The surface this binder covered, on an ATPase from Armatimonadota, was made of a helix bearing glutamates, a short helical turn and the loop following it, a second loop, and a few strands with aromatic and aliphatic side chains.

The target's sequence: MEIKIHEIIVELDINQTQQNVWDAMLNRLPEWWPADFVGFPGKGKVKFEPVAGGRLYKETEEGGQLMWGNVVGIYPGEAIEISSIVTPAFGGPSLNFIRMALLGETGGVTKFRLSNTVMGHMSAEGEGSVTEGWQYLFGGLKTYCEAN

The starting binder, a nanobody of 126 residues: QVQLVESGGGLVQAGGSLRLSCAVSGRTSGTQAVGWFRQAPGKEREFVATIRWISGSTLYADSVKGRFTISRDTAKNMVFLQMNSLKIEDTALYYCAVRLFGLYLDRTKESDYQYWGQGTQVTVSS

Predicted complex (target, then binder):
Amino acid sequence: MEIKIHEIIVELDINQTQQNVWDAMLNRLPEWWPADFVGFPGKGKVKFEPVAGGRLYKETEEGGQLMWGNVVGIYPGEAIEISSIVTPAFGGPSLNFIRMALLGETGGVTKFRLSNTVMGHMSAEGEGSVTEGWQYLFGGLKTYCEAN
Amino acid sequence: QVQLVESGGGLVQAGGSLRLSCAVSGRTSGTQAVGWFRQAPGKEREFVATIRWISGSTLYADSVKGRFTISRDTAKNMVFLQMNSLKIEDTALYYCAVRLFGLYLDRTKESDYQYWGQGTQVTVSS
Repeated sequence: MEIKIHEIIVELDINQTQQNVWDAMLNRLPEWWPADFVGFPGKGKVKFEPVAGGRLYKETEEGGQLMWGNVVGIYPGEAIEISSIVTPAFGGPSLNFIRMALLGETGGVTKFRLSNTVMGHMSAEGEGSVTEGWQYLFGGLKTYCEAN
Repeated sequence: QVQLVESGGGLVQAGGSLRLSCAVSGRTSGTQAVGWFRQAPGKEREFVATIRWISGSTLYADSVKGRFTISRDTAKNMVFLQMNSLKIEDTALYYCAVRLFGLYLDRTKESDYQYWGQGTQVTVSS
């Protein structure tokens, strides 16, 4: 089995101030991060602990839990870095490094970039699936920020 | 959340054809892919075919490649499995399943699908 490093980048323009996009990312992540994105079955909620070493996870009403990732770094007003492990049960093994970055504001529009570095096996099918997932997820951030 | 209802199963002679339908309802906005799985008596449930909801990209199990075609109608929230040149070995309970968006690297694993229908029986006779 060959292990490689892959990089996936998704960029969006968000019609909202950088300060408000930052607040949505840091303080209100569970309001826009879809519970179903974690892929763990059952009715539940996303939880986010916005500190170094903090967890991003889903907790179901039946007591099930799945950790999606851990906070690696918080760069105030600029970026949040998260590490995520994809186990074999979910298409891994792979190690994922995720940087959610704000690249500046012009005219009330914030440029957002998601960078995902994947260490592991990834087919063209897998790369397409991950890219679609990021577009869906951060399209949700855009919609959330523009409505609030 | 997501509800799935399969239809179109039945008894068919070997060499014949059958078309299965899956109606997908409820909160569908997070759907990345819809797949078909099957379970023969006494066996583990196995992957048959899958289609990405937005792109239409398909994958098939080797055992059905060239005989089965998966398709979707996004306007009607329907997924179809056209099964041609049916064999006795295709006899099984066929399930439709929805995979939501996530950090999944592969669409063929049963554990990657979050919502499942009740199944529709396909019986192939000699």

Every structure and outcome here came from a computational model, with nothing measured at the bench. Residues are numbered sequentially along each chain, without an antibody scheme. All mutations were in the binder, and each variant was built on the running best, initially the starting design.

## Variant 1: positions 102 and 114

The first variant had proline in place of Gly102 and alanine in place of Gln114, both in CDR3. Neither original residue had known partners, since the model could not place the starting binder reliably. Compared with the running best, the pair was predicted to reduce affinity. This variant could not be placed either, so contacts offered no explanation.

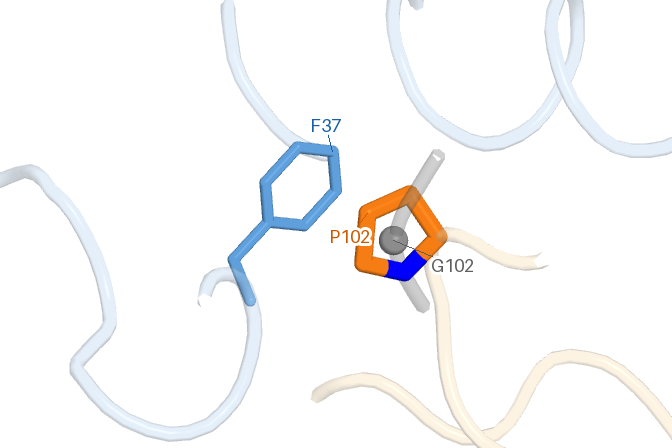
Proline in place of Gly102 near target Phe37, with the old side chain gray, the new one orange and the target blue. Each close-up shows one of several predicted models, with close polar atoms joined by dashes; only those that persist from model to model count as bonds in the text.

## Variant 2: positions 55 and 103

Next came glutamate in place of Ser55 in CDR2 and arginine in place of Leu103 in CDR3, again with no contacts to go on. Predicted binding, given these mutations, stayed about level. The pose remained uncertain, and the starting design was kept.

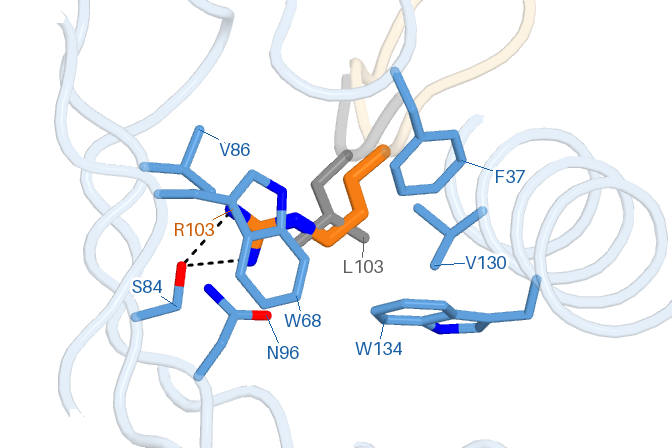
Arginine in place of Leu103, with target residues including Phe37, Trp68, Ser84 and Trp134.

## Variant 3: positions 99 and 105

This variant put proline in place of Arg99 and valine in place of Leu105, CDR3 residues with no established partners. Predicted affinity after these mutations was reduced. Proline restricts the backbone and might have distorted the base of the loop, but there was no trustworthy pose to test that against.

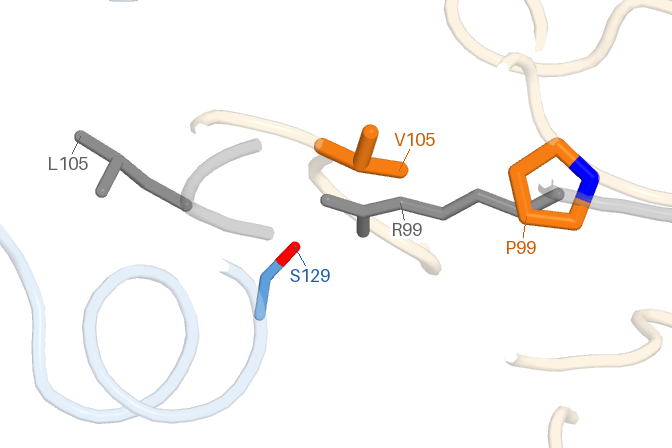
Valine in place of Leu105 and proline in place of Arg99 near target Ser129, with the old binder laid onto the new pose.

## Variant 4: positions 52 and 105

Here the mutations were lysine in place of Arg52 in CDR2 and, again, valine in place of Leu105, both at positions without defined contacts. Once they were in the sequence, predicted affinity was higher, and this became the running best.

A credible pose emerged. Lys52 formed salt bridges with target Glu125 and Glu132, lay against the latter and hydrogen-bonded to target Ser129. Val105 only grazed the target around Gly91, Met122 and Gly126. Lysine's compact charged tip plausibly suited the space between the glutamates, though it was not tested alone.

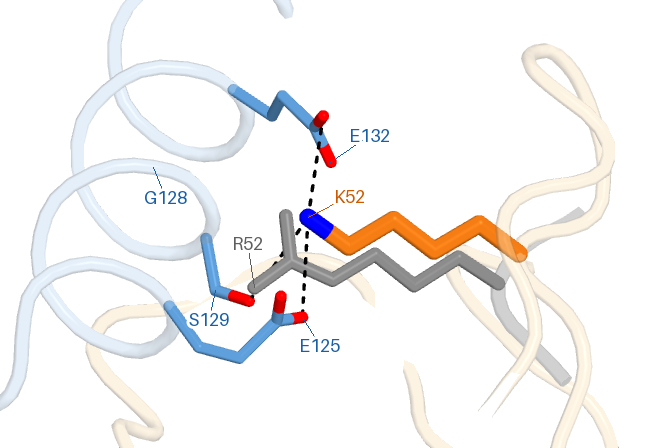
Lysine in place of Arg52, with target Glu125, Gly128, Ser129 and Glu132.

## Variant 5: positions 100 and 107

In CDR3, histidine went in place of Leu100, which rested against target Asp36, and tyrosine in place of Arg107, which formed a salt bridge with target Glu125. For this variant, predicted affinity declined sharply. The model could no longer settle on a pose. Removing a positive charge beside the acidic helix was a plausible cause, though the histidine may have contributed.

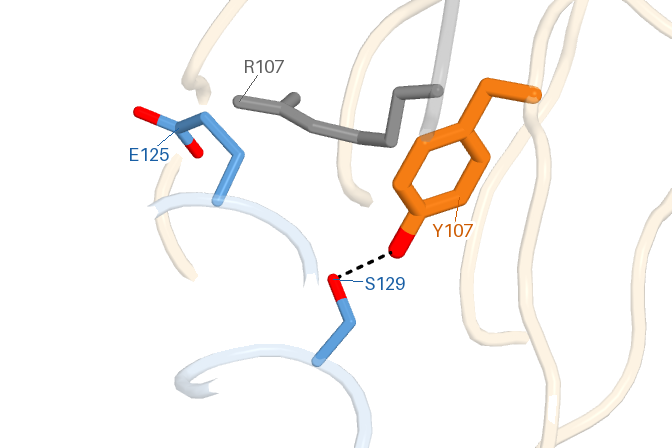
Tyrosine in place of Arg107, with target Glu125 and Ser129.

## Variant 6: positions 29 and 59

This one had aspartate in place of Ser29 in CDR1 and phenylalanine in place of Leu59 in CDR2. The serine had brushed target Tyr136, and the leucine had leaned on target Glu125. The pair was predicted to roughly preserve affinity, and the running best stood.

Asp29 stayed marginal, Phe59 made no lasting contact, and binder Ser111 gained a hydrogen bond to the backbone of target Ala89. Both mutated positions seemed peripheral.

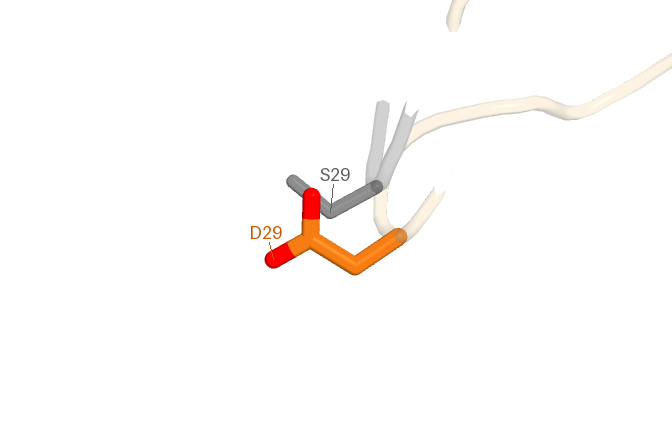
Aspartate in place of Ser29, with no target residue close enough to draw.

## Variant 7: positions 52, 100 and 111

The mutations were arginine in place of Lys52, tyrosine in place of Leu100 and phenylalanine in place of Ser111. The lysine had bridged target Glu125 and Glu132, the leucine had met target Asp36, and the serine, in CDR3, had skimmed target Pro88 and Ala89. Predicted binding dropped. The pose became uncertain again, consistent with a need for Lys52, although either new ring could also have interfered.

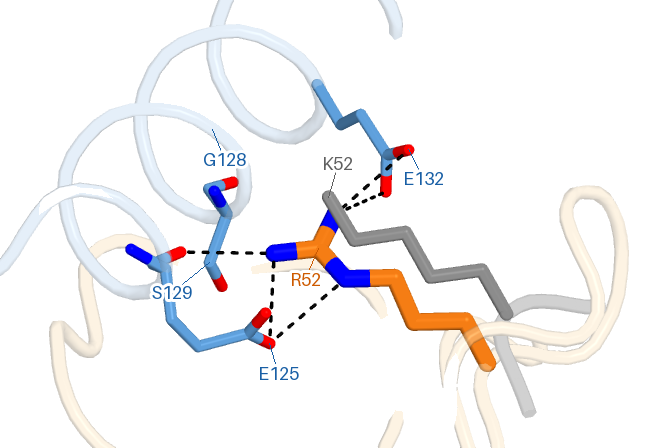
Arginine in place of Lys52, with target Glu125, Ser129 and Glu132.

## Variant 8: positions 100, 105 and 111

This variant carried arginine in place of Leu100, proline in place of Val105 and asparagine in place of Ser111. The leucine had lain against target Asp36, while the other two made only glancing contacts. Predicted affinity was greatly improved, making this the running best.

Arg100 added a salt bridge to target Asp36. Pro105 nestled against target Gly91, Met122 and Gly126, while Asn111 met target Phe90 and made a backbone-to-backbone hydrogen bond with target Phe40. Binder Tyr104, Asp106 and Lys109 also settled onto target Val86, Gly91 and Ala89, respectively. Proline may have stiffened CDR3 where glycines allowed a close approach, but the credit belonged to the mutations jointly.

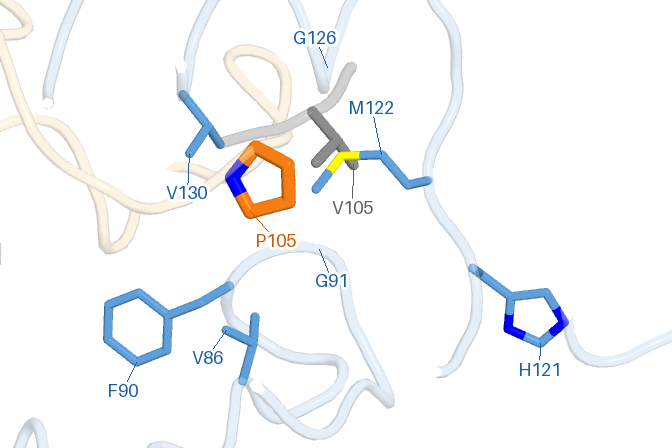
Proline in place of Val105, with target residues including Gly91, Met122, Gly126 and Val130.

## Variant 9: positions 100 and 101

Then came leucine in place of Arg100, the partner of target Asp36, and tryptophan in place of Phe101, which lay across target Glu132, Gly133 and Tyr136. With these in the sequence, predicted affinity was much lower.

Leu100 still touched target Asp36, without the salt bridge, and Trp101 traded target Gly133 for Phe37. Binder Gln32 lost its hydrogen bonds to the helix, and Asn111 its backbone bond. The larger ring may have shifted the binder, compounding the lost charge.

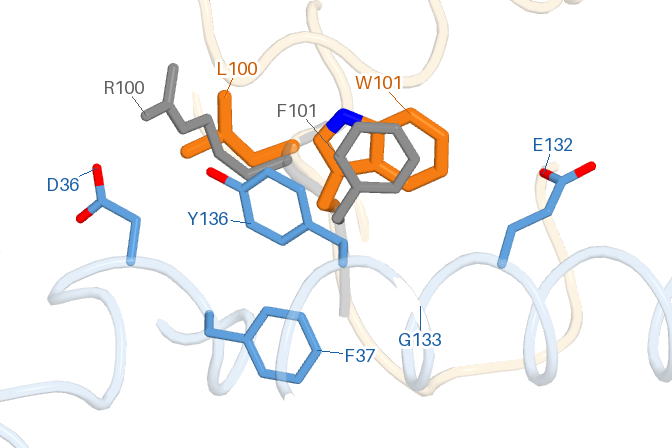
Tryptophan in place of Phe101 and leucine in place of Arg100, with target Asp36, Phe37, Glu132, Gly133 and Tyr136.

## Variant 10: positions 100 and 103

This variant had lysine in place of Arg100, which paired with target Asp36, and arginine in place of Leu103, which sat among target Phe37, Trp68 and Trp134. Its predicted affinity improved, and it became the running best.

Lys100 stayed against target Asp36 without a salt bridge. Arg103 kept the aromatic contacts, reached target Val86 and hydrogen-bonded to target Ser84. Binder Tyr104 gained a hydrogen bond to the backbone of target Val38, and Gln1 met target Lys43. Arginine can lie against aromatic rings while its tip finds a polar partner, which probably helped. In variant 2 it had come with no gain, perhaps because that binder lacked a settled pose.

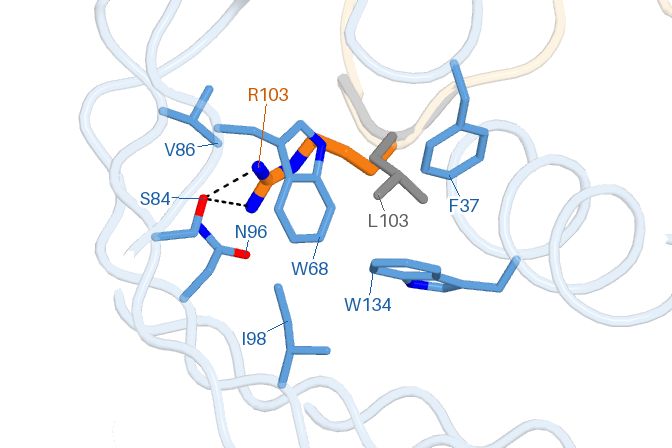
Arginine in place of Leu103, with target residues including Phe37, Trp68, Ser84, Val86 and Trp134.

## Variant 11: positions 30, 103 and 112

The mutations were tryptophan in place of Gly30 in CDR1, glutamine in place of Arg103 and histidine in place of Asp112 in CDR3. The arginine had filled the aromatic pocket, while the glycine lightly touched target Tyr136 and the aspartate target Gly39 and Phe90. Together they were predicted to reduce affinity greatly. No dependable pose remained. Shorter, uncharged glutamine may have suited the pocket poorly, or the added bulk elsewhere may have clashed.

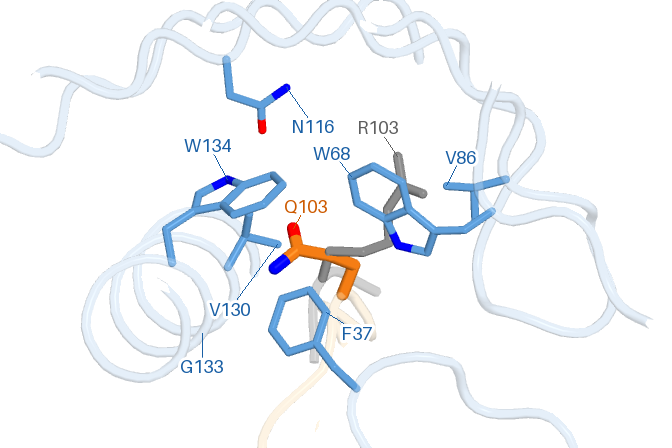
Glutamine in place of Arg103, with target residues including Phe37, Trp68, Val86 and Trp134.

## Variant 12: positions 29 and 99

Here tyrosine went in place of Ser29, which had no consistent partner, and glutamine in place of Arg99, which grazed target Ser129. Predicted binding dropped steeply.

Tyr29 met target Tyr136, and Gln99 made no stable contact. Binder Gln32 exchanged its bonds to target Glu132 and the Ser129 backbone for a different bond to Ser129, and Lys52 stopped lying against Glu132. Arg99 may have supported this arrangement indirectly, or the tyrosine may have displaced it.

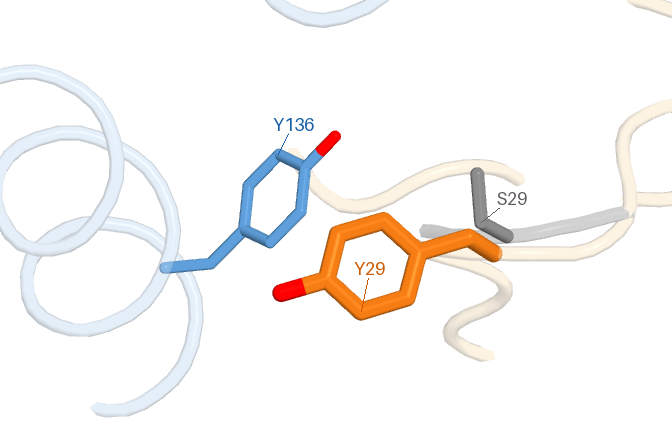
Tyrosine in place of Ser29, with target Tyr136.

## Variant 13: positions 101, 112 and 114

This variant had asparagine in place of Phe101, isoleucine in place of Asp112 and tyrosine in place of Gln114. The phenylalanine had covered the helix and the aspartate was marginal, while the glutamine hydrogen-bonded to the backbone at target Asp36 and Gly42. Predicted affinity was reduced.

Asn101 kept only target Tyr136. Ile112 met target Phe90, and Tyr114 lay along target Gly39, Phe40 and Pro41 without the hydrogen bonds. The new nonpolar contacts apparently did not repay those losses.

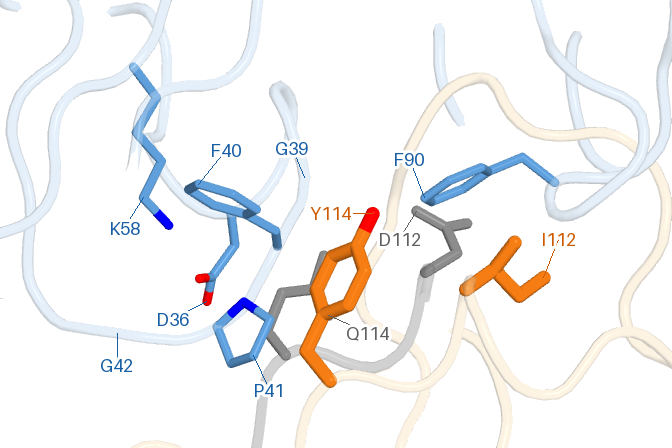
Tyrosine in place of Gln114 and isoleucine in place of Asp112, with target residues including Asp36, Gly39, Phe40, Pro41 and Phe90.

## Variant 14: positions 29 and 107

Next were threonine in place of Ser29, which lacked a regular partner, and valine in place of Arg107, the partner of target Glu125. Once these were in, predicted affinity was lower.

Thr29 brushed target Tyr136, Val107 only skimmed target Glu125 and Ser129, and binder Lys52 lay less closely against target Glu132. The missing salt bridge was the likeliest cause.

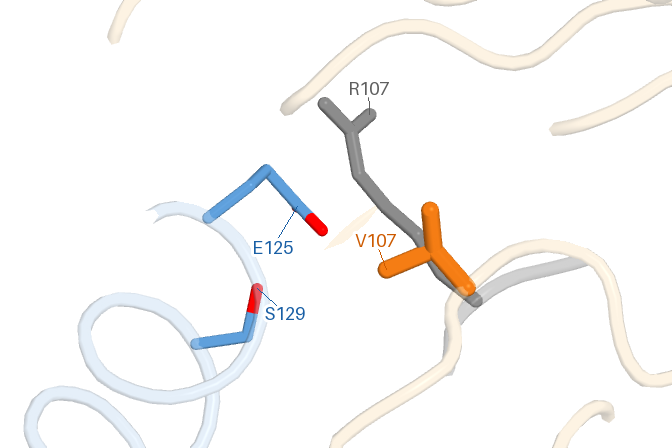
Valine in place of Arg107, with target Glu125 and Ser129.

## Variant 15: positions 52 and 59

This variant combined arginine in place of Lys52, which bridged target Glu125 and Glu132, with phenylalanine in place of Leu59, by now only lightly touching target Glu125. Its predicted affinity declined sharply.

Arg52 kept the bridge to target Glu132 but lost Glu125 and the bond to Ser129, while Phe59 found no lasting partner. Since Phe59 had been tolerated in variant 6, suspicion fell on the arginine, whose broad tip seemed to fit poorly despite carrying the same charge.

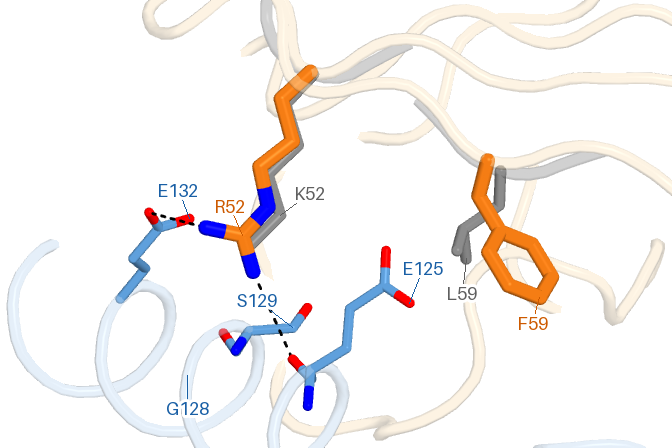
Arginine in place of Lys52 and phenylalanine in place of Leu59, with target Glu125, Ser129 and Glu132.

## Variant 16: positions 101 and 103

Glycine went in place of both Phe101, on the helix, and Arg103, in the aromatic pocket. Compared with the running best, this was predicted to reduce affinity greatly.

The glycines made only faint contacts. Binder Gln32 and Lys52 lost hydrogen bonds to the helix, although Lys100 gained a salt bridge to target Asp36. Removing both side chains probably hollowed out the interface and loosened the loop.

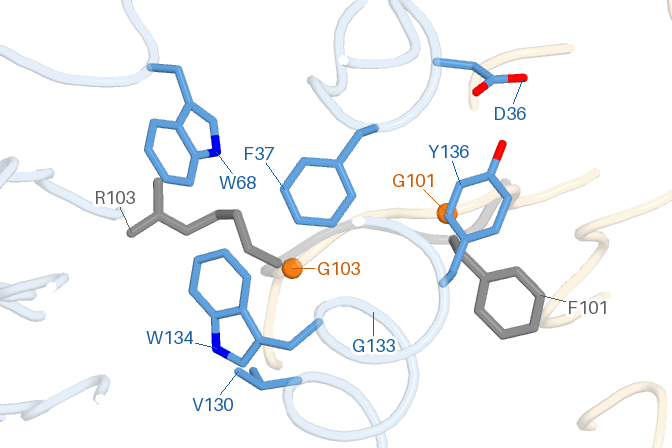
Glycine in place of Arg103 and Phe101, with target residues including Phe37, Trp68, Trp134 and Tyr136.

## Variant 17: positions 99 and 107

This variant had tyrosine in place of Arg99, which brushed target Ser129, and serine in place of Arg107, which paired with target Glu125. Predicted binding fell steeply, and the pose became unreliable. Losing both positive charges near the acidic helix was a plausible reason, though their effects could not be separated.

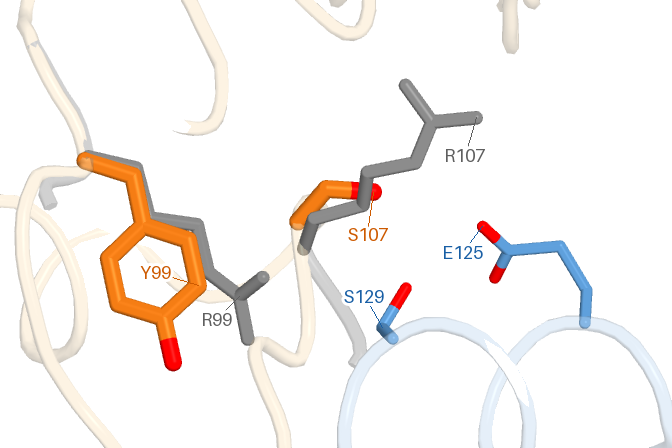
Serine in place of Arg107 and tyrosine in place of Arg99 near target Glu125 and Ser129, with the variant laid onto the earlier design's pose.

## The overall best

The best design was variant 10, which differed from the start by Lys52, Lys100, Arg103, Pro105 and Asn111. It had a confidently modelled interface and far better predicted binding than the starting design.

Its sequence: QVQLVESGGGLVQAGGSLRLSCAVSGRTSGTQAVGWFRQAPGKEREFVATIKWISGSTLYADSVKGRFTISRDTAKNMVFLQMNSLKIEDTALYYCAVRKFGRYPDRTKENDYQYWGQGTQVTVSS

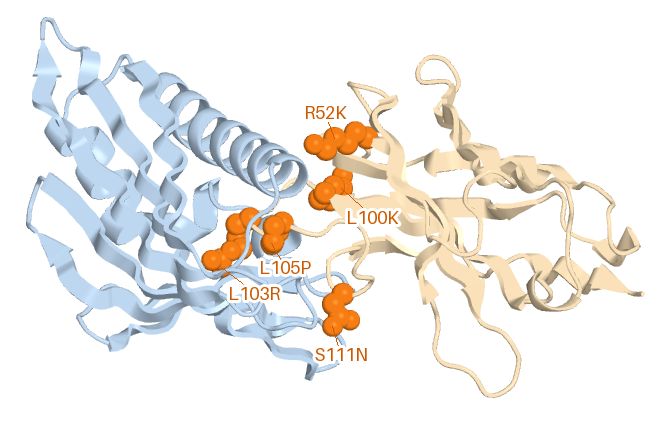
The final complex, with the target pale blue, the binder pale orange and side chains differing from the start as orange spheres.

## What this target wanted

Along the target's acidic helix, the predictions favored lysine at binder position 52, reaching both Glu125 and Glu132, supported by binder Arg107 and the hydrogen bonds of binder Gln32. They favored phenylalanine at 101 against that helix, and arginine at 103 in the target's aromatic pocket, with its tip at Ser84. A basic residue at 100 suited target Asp36, even without a persistent salt bridge. Binder Pro105 fitted closely against target Gly91, Met122 and Gly126, while binder Asn111 and Gln114 held the backbone around target residues 36 to 42.

The predictions argued against arginine at 52, against replacing Arg99 or Arg107 with uncharged residues, against enlarging or shrinking Phe101 or shortening Arg103, and against trading the hydrogen bonds of Gln114 for bulk. Mutations at 29 and 59 brought no evident benefit. Because mutations always came in groups, each of these preferences remained an inference.